The target was a DUF3489 domain-containing protein from Sphingomonas.

Target sequence: MTKGKANKRQASAKQPSTKDTALEMLRRDGGATLDEIVEATGWLRHSARAAFTGLRKKGFTIDKRKVDGATRYSIRAEPVA

Starting minibinder sequence: NNKFELLIELFEDELREYFKDFAKKGKMSIVSFYLNILGEDYEEGDISKDEVRDEIREIYEKYVNN

All structures and outcomes described here came from computation, and none was measured experimentally.

The first round introduced D41->K and G45->E into the binder, and the variant was predicted to bind far more weakly than the starting design. D41, in helix 3, had formed a salt bridge with target R49, and G45, in the following loop, had made a backbone hydrogen bond to target K66. The new complex could not be modelled reliably. A lysine may have been repelled by R49, or the loop may have needed the flexibility of glycine, but the two effects could not be separated.

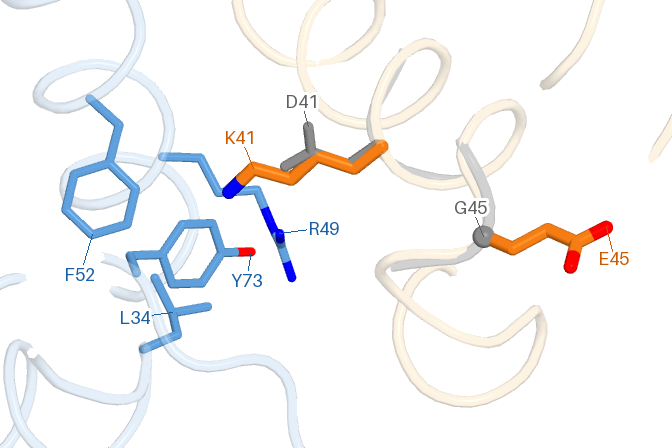
Binder substitutions D41->K and G45->E are laid onto the earlier pose, with old side chains in gray, new ones in orange, and target L34, R49, F52 and Y73 in blue. Throughout, dashed lines are the polar contacts of just the one model drawn; the text goes by what most predictions agree on, which may be fewer bonds.

In the second round, G45->I and E55->L were computed to be strongly unfavorable relative to the starting design. Binder E55, in helix 4, had lain against target R45 and R49 and formed salt bridges with both. Leucine could not supply that charge, and the β-branched isoleucine may have restricted the loop where G45 had bonded to target K66. No dependable binding mode emerged, and the starting design was kept.

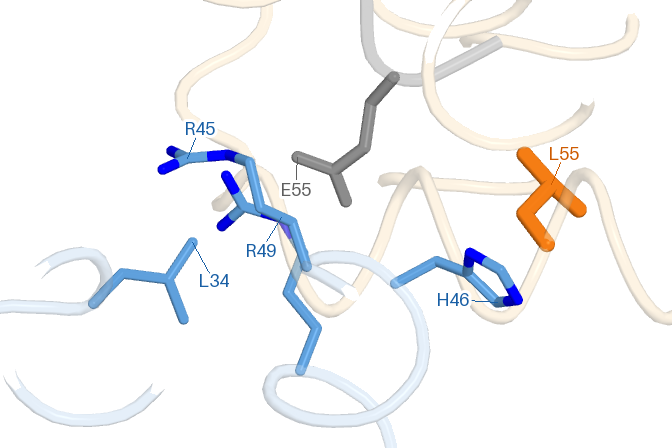
Binder E55->L is overlaid on the earlier pose beside target L34, R45, H46 and R49.

The third round tested I59->F alone, which was predicted to impair binding severely. I59, in binder helix 4, had rested against target H46. With phenylalanine there, the placement of the binder became uncertain, suggesting that the space suited an aliphatic side chain better than a larger, rigid ring.

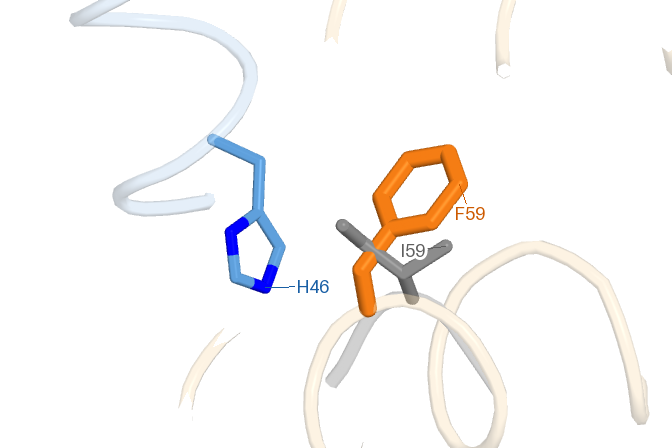
Binder I59->F is shown with target H46.

The fourth round combined L15->A with F33->Y, and this variant outperformed the starting design in silico. Binder position 15, in helix 2, had no consistent contact with the target before or after. In helix 3, F33 had only grazed target A50, whereas Y33 also brushed target T53 and K57. The added hydroxyl may have suited this polar edge, although such faint contacts did not establish which substitution helped. Both were carried forward.

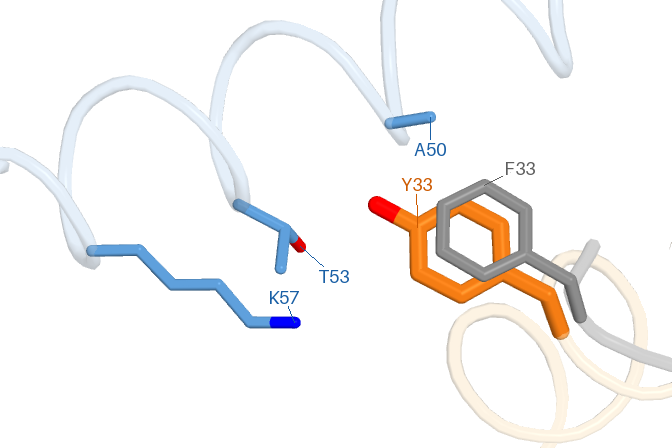
Binder F33->Y appears beside target A50, T53 and K57.

Y33->L and Y34->W, in the fifth round, gave a variant predicted to bind much more weakly than the best design so far. Binder Y33 had been peripheral, but Y34 had packed against target H46 and A50. The bulkier indole may have fitted poorly there, though without a reliable model of the complex, an effect of the leucine could not be excluded.

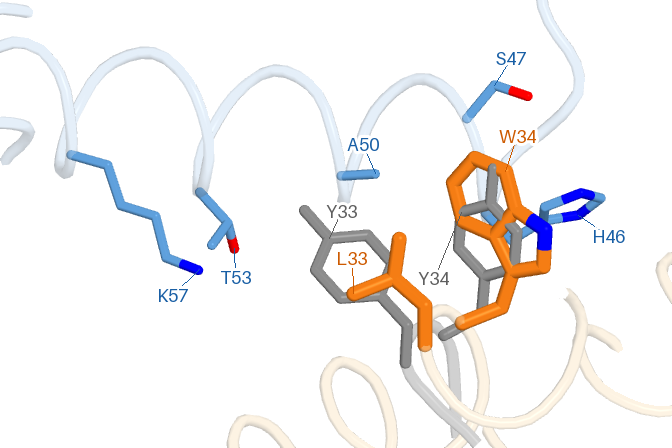
Binder Y33->L and Y34->W are shown near target H46, S47, A50, T53 and K57.

The sixth round altered the binder loop with D46->Q and I47->K, a pair computed to be highly unfavorable. D46 had made a salt bridge with target K64 and a backbone hydrogen bond to target T71, while I47 had leaned on target R49. No convincing bound arrangement was found for the variant. Removing an acid and adding a base plausibly made the loop a poor match for this positively charged surface.

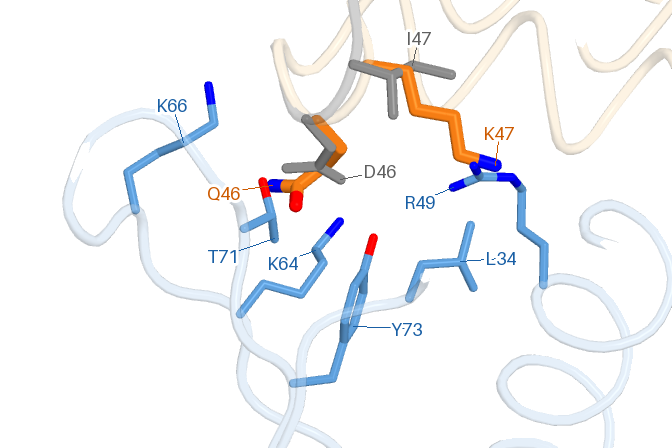
Binder D46->Q and I47->K are superimposed on the earlier pose near target R49, K64, K66 and T71.

In the seventh round, D41->S left predicted binding essentially unchanged. The serine still lay against target R49, but the salt bridge was gone, and binder L38 no longer packed on that arginine. The charge at position 41 therefore seemed dispensable, perhaps because binder E55 also paired with R49. The substitution was not carried forward.

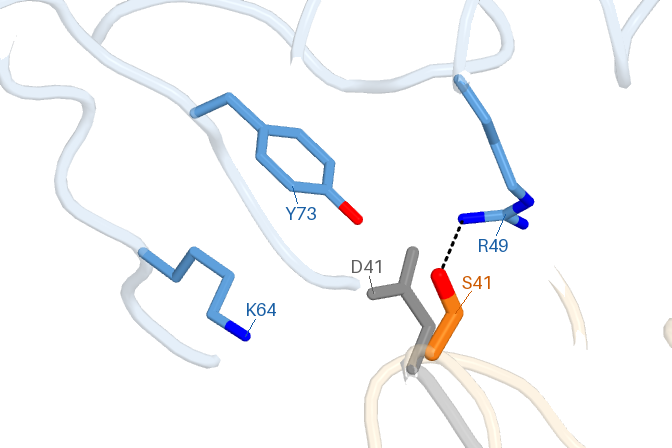
Binder D41->S is drawn with target R49, K64 and Y73.

The eighth round paired L38->F with Y63->F, and the variant underperformed by a wide margin in silico. L38, in binder helix 3, had contacted target R49, while Y63, in helix 4, had only skimmed target H46. The variant could not be placed on the target with confidence. Crowding by a ring at position 38 was one possible cause, and loss of the tyrosine hydroxyl was another.

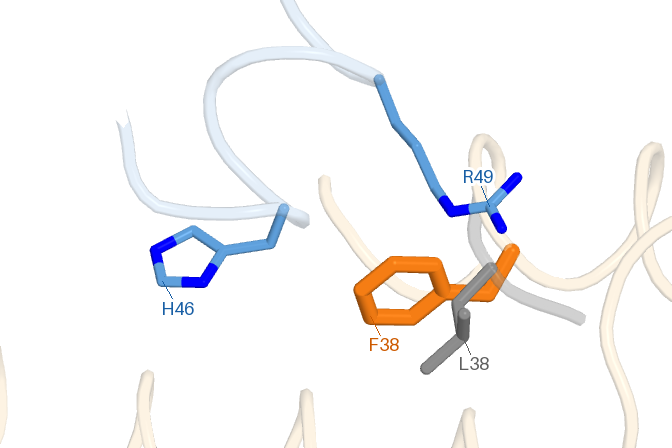
Binder L38->F is shown alongside target H46 and R49.

I47->L, tested in the ninth round, was predicted to improve binding. Like isoleucine, the leucine in this loop position packed against target R49. Around it, binder E55 gained packing against R49 and binder L38 lost it, binder D46 lost its backbone hydrogen bond to target T71, and binder K62 ceased to pack on target L44. Removing the β-branch may have let the loop settle differently, but these mixed changes did not clearly explain the gain. The variant became the best design so far.

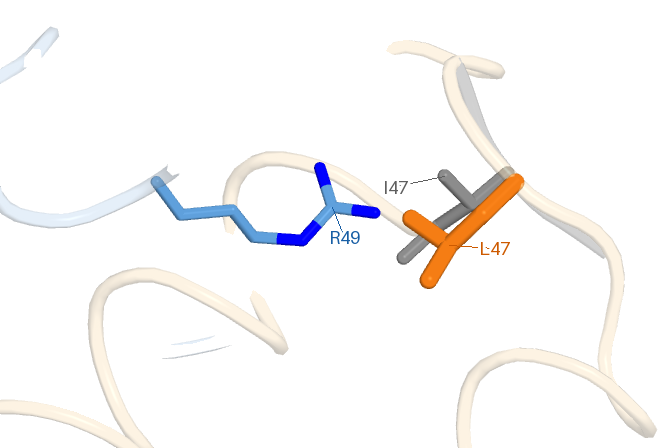
Binder I47->L is shown next to target R49.

The tenth round brought L38->E together with Y63->F, which was computed to be very unfavorable. By then, binder L38 and Y63 made only marginal contact with target R49 and H46, respectively, and the variant yielded no trustworthy complex. Although an acid near an arginine might seem attractive, the leucine may have been needed for the binder's own packing. Because Y63->F accompanied both substitutions tried at position 38, it could equally have accounted for both losses.

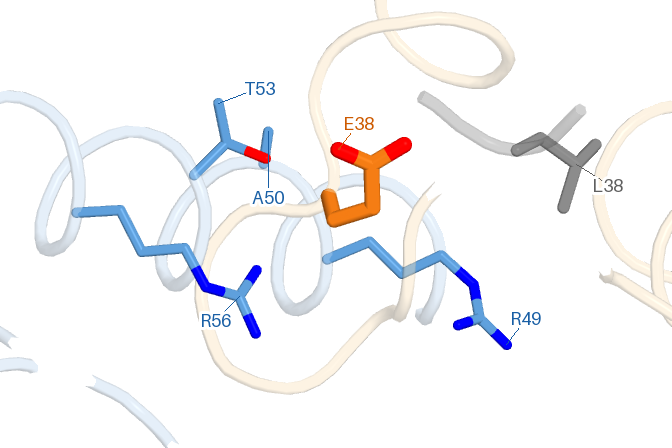
Binder L38->E is laid onto the earlier pose with target R49, A50, T53 and R56.

With Y34->R and I37->Y in the eleventh round, the design was predicted to bind far more weakly. The original helix 3 residues had formed a largely hydrophobic patch, with Y34 on target H46 and A50, and I37 on target R49, A50 and T53. The variant's binding mode was unresolved. Arginine brought positive charge toward a basic surface and tyrosine added bulk, and either could have disrupted the fit.

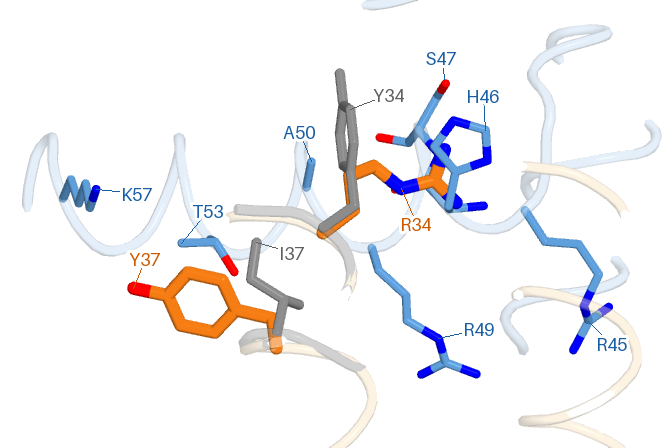
Binder Y34->R and I37->Y are overlaid on the earlier pose near target H46, R49, A50 and T53.

The twelfth round made the single substitution E58->L, which was predicted to impair binding greatly. E58, in binder helix 4, had nestled against target L44, R45 and H46, hydrogen bonding to the backbone of R45 and H46 and to the H46 side chain. A carboxylate is well suited to the exposed amides at the start of a helix. Leucine could accept no such bonds, which probably explained why no well-defined complex was obtained.

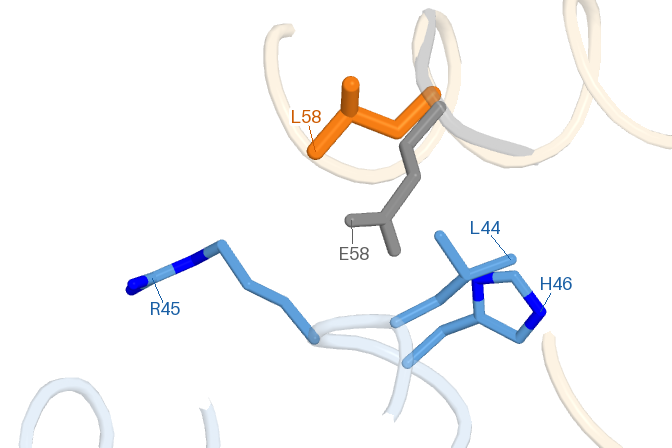
Binder E58->L appears with target L44, R45 and H46.

In the thirteenth round, D46->I markedly underperformed the best design so far in silico. The isoleucine packed against target K64 and T71, but the aspartate's salt bridge to K64 was lost, as was the backbone hydrogen bond from binder G45 to target K66. A new salt bridge between binder D41 and K64 evidently did not compensate. Hydrophobic contact thus seemed a poor replacement for negative charge in this loop.

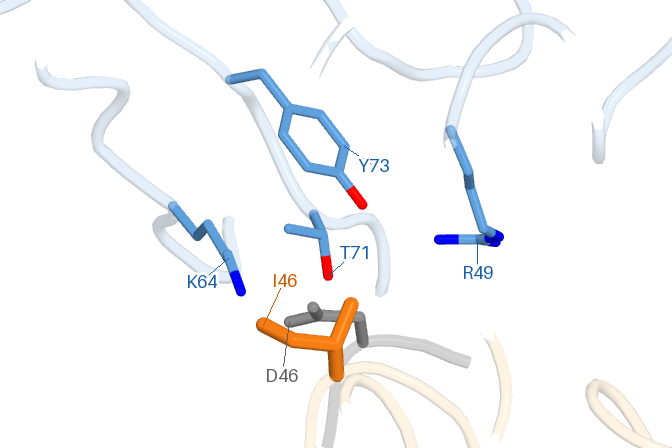
Binder D46->I is shown among target R49, K64, T71 and Y73.

The fourteenth round examined Y34->D, and it was computed to be strongly unfavorable. The binder's tyrosine had covered target H46 and A50, and without it no reliable docking was found. Aspartate was presumably too short and polar to replace the ring, even though its charge complemented the basic residues nearby.

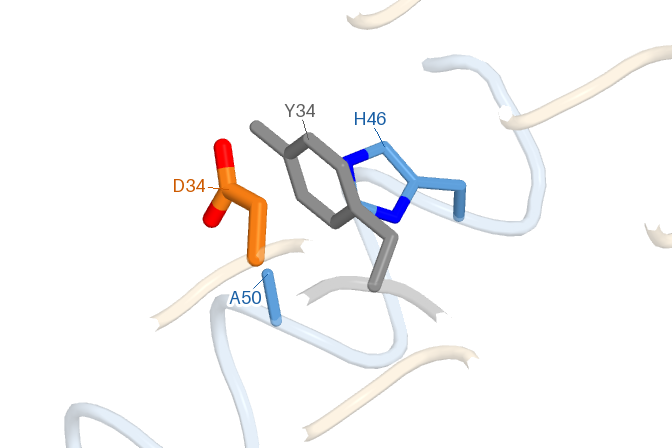
Binder Y34->D is drawn beside target H46 and A50.

After D41->Q in the fifteenth round, the design was predicted to bind more weakly. Glutamine stayed against target R49 but exchanged the salt bridge for a hydrogen bond. Elsewhere, binder D46 gained a hydrogen bond to target Y73, and binder K62 regained contact with target L44. Since neutral serine had been tolerated, loss of charge was an insufficient explanation, and the longer side chain may have been the liability.

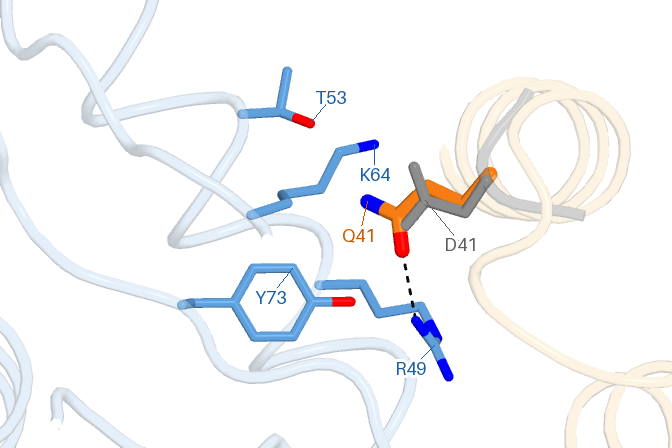
Binder D41->Q is shown with target R49, T53, K64 and Y73.

L47->F and E58->H, in the sixteenth round, were together predicted to impair binding severely. Binder L47 had rested on target R49, and E58 had hydrogen bonded to target R45 and H46, but the variant's contacts could not be assigned with confidence. Histidine was unlikely to reproduce the carboxylate's bonds, consistent with the result for E58->L, although the bulk of phenylalanine may also have contributed.

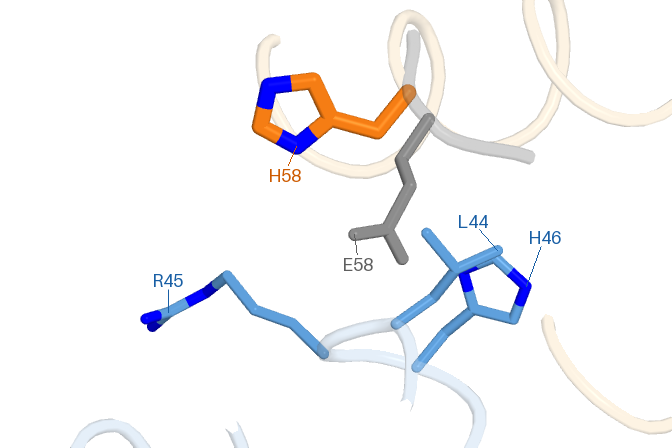
Binder E58->H is shown near target L44, R45 and H46.

The seventeenth round combined the reversion Y33->F with D41->E, and the variant underperformed substantially in silico. F33 packed on target A50, replacing the tyrosine's glancing contacts with target A50, T53 and K57. E41 kept the salt bridge to target R49 but lost the aspartate's packing against it. These modest changes did not explain so large a loss, though its direction agreed with a preference for short side chains at binder position 41 and a possible benefit from Y33.

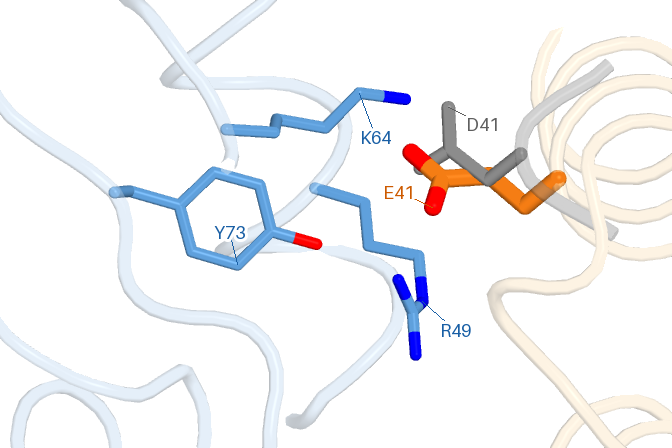
Binder D41->E appears alongside target R49, K64 and Y73.

In the eighteenth round, K20->R and L47->A gave a variant predicted to bind more tightly than the best design so far. Neither residue at binder position 20, in helix 2, made lasting contact with the target. A47 only just reached target R49, on which leucine had packed, but binder L38 packed against R49 again. Binder D46 also gained a backbone hydrogen bond to R49 and a salt bridge with target K66. The smaller side chain may have let the loop approach more closely, although its effect was not isolated from that of K20->R. Both substitutions were kept.

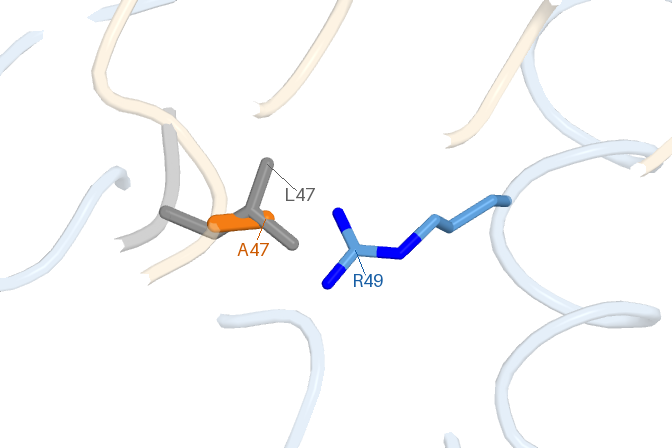
Binder L47->A is drawn with target R49.

The best design overall carried L15->A, K20->R, F33->Y and I47->A. Its interface was modelled with confidence, and it was predicted to bind far more tightly than the starting design.

Final sequence: NNKFELLIELFEDEAREYFRDFAKKGKMSIVSYYLNILGEDYEEGDASKDEVRDEIREIYEKYVNN

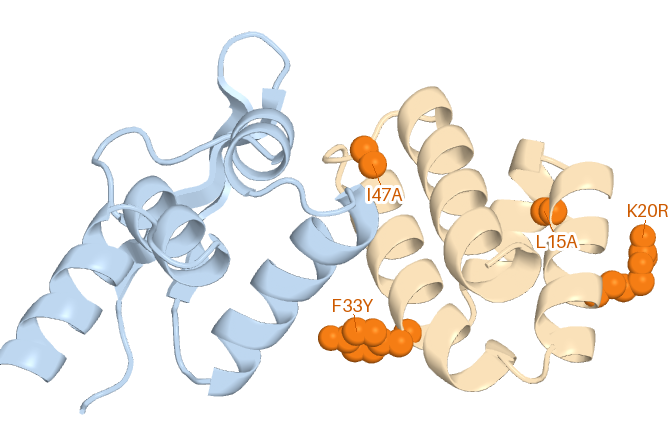
The whole final complex is shown with the target in pale blue, the binder in pale orange, and the side chains that differ from the start as orange spheres.

Taken together, the predictions favored a binder that met this basic surface with well-placed acids around a closely fitted hydrophobic patch. Single substitutions supported glutamate at binder position 58, bonded to target R45 and H46, and aspartate at position 46, paired with target K64 and K66. In the final model, binder E55 also formed salt bridges with target R45 and R49, binder E44 with target K64, and binder E51 with target R45, despite lying near the like-charged target D35. None of these three acids was tested alone. The patch comprised the binder's aromatic Y34 and aliphatic I37, L38 and I59, set against target H46, R49, A50 and T53, with the most direct evidence for Y34 and I59.

Beside target R49, the predictions favored a short side chain, aspartate or serine, at binder position 41. At binder position 47 they preferred leucine to isoleucine, and alanine did better still in the company of K20->R. Tyrosine at binder position 33 was likewise supported only by paired substitutions. The changes they argued against were removing the acids at positions 46 and 58, replacing the tyrosine at 34, enlarging the residue at 59 and lengthening the one at 41. Less certainly, they also disfavored replacing the binder's G45 or Y63 and bringing positive charge toward the target's arginines and lysines.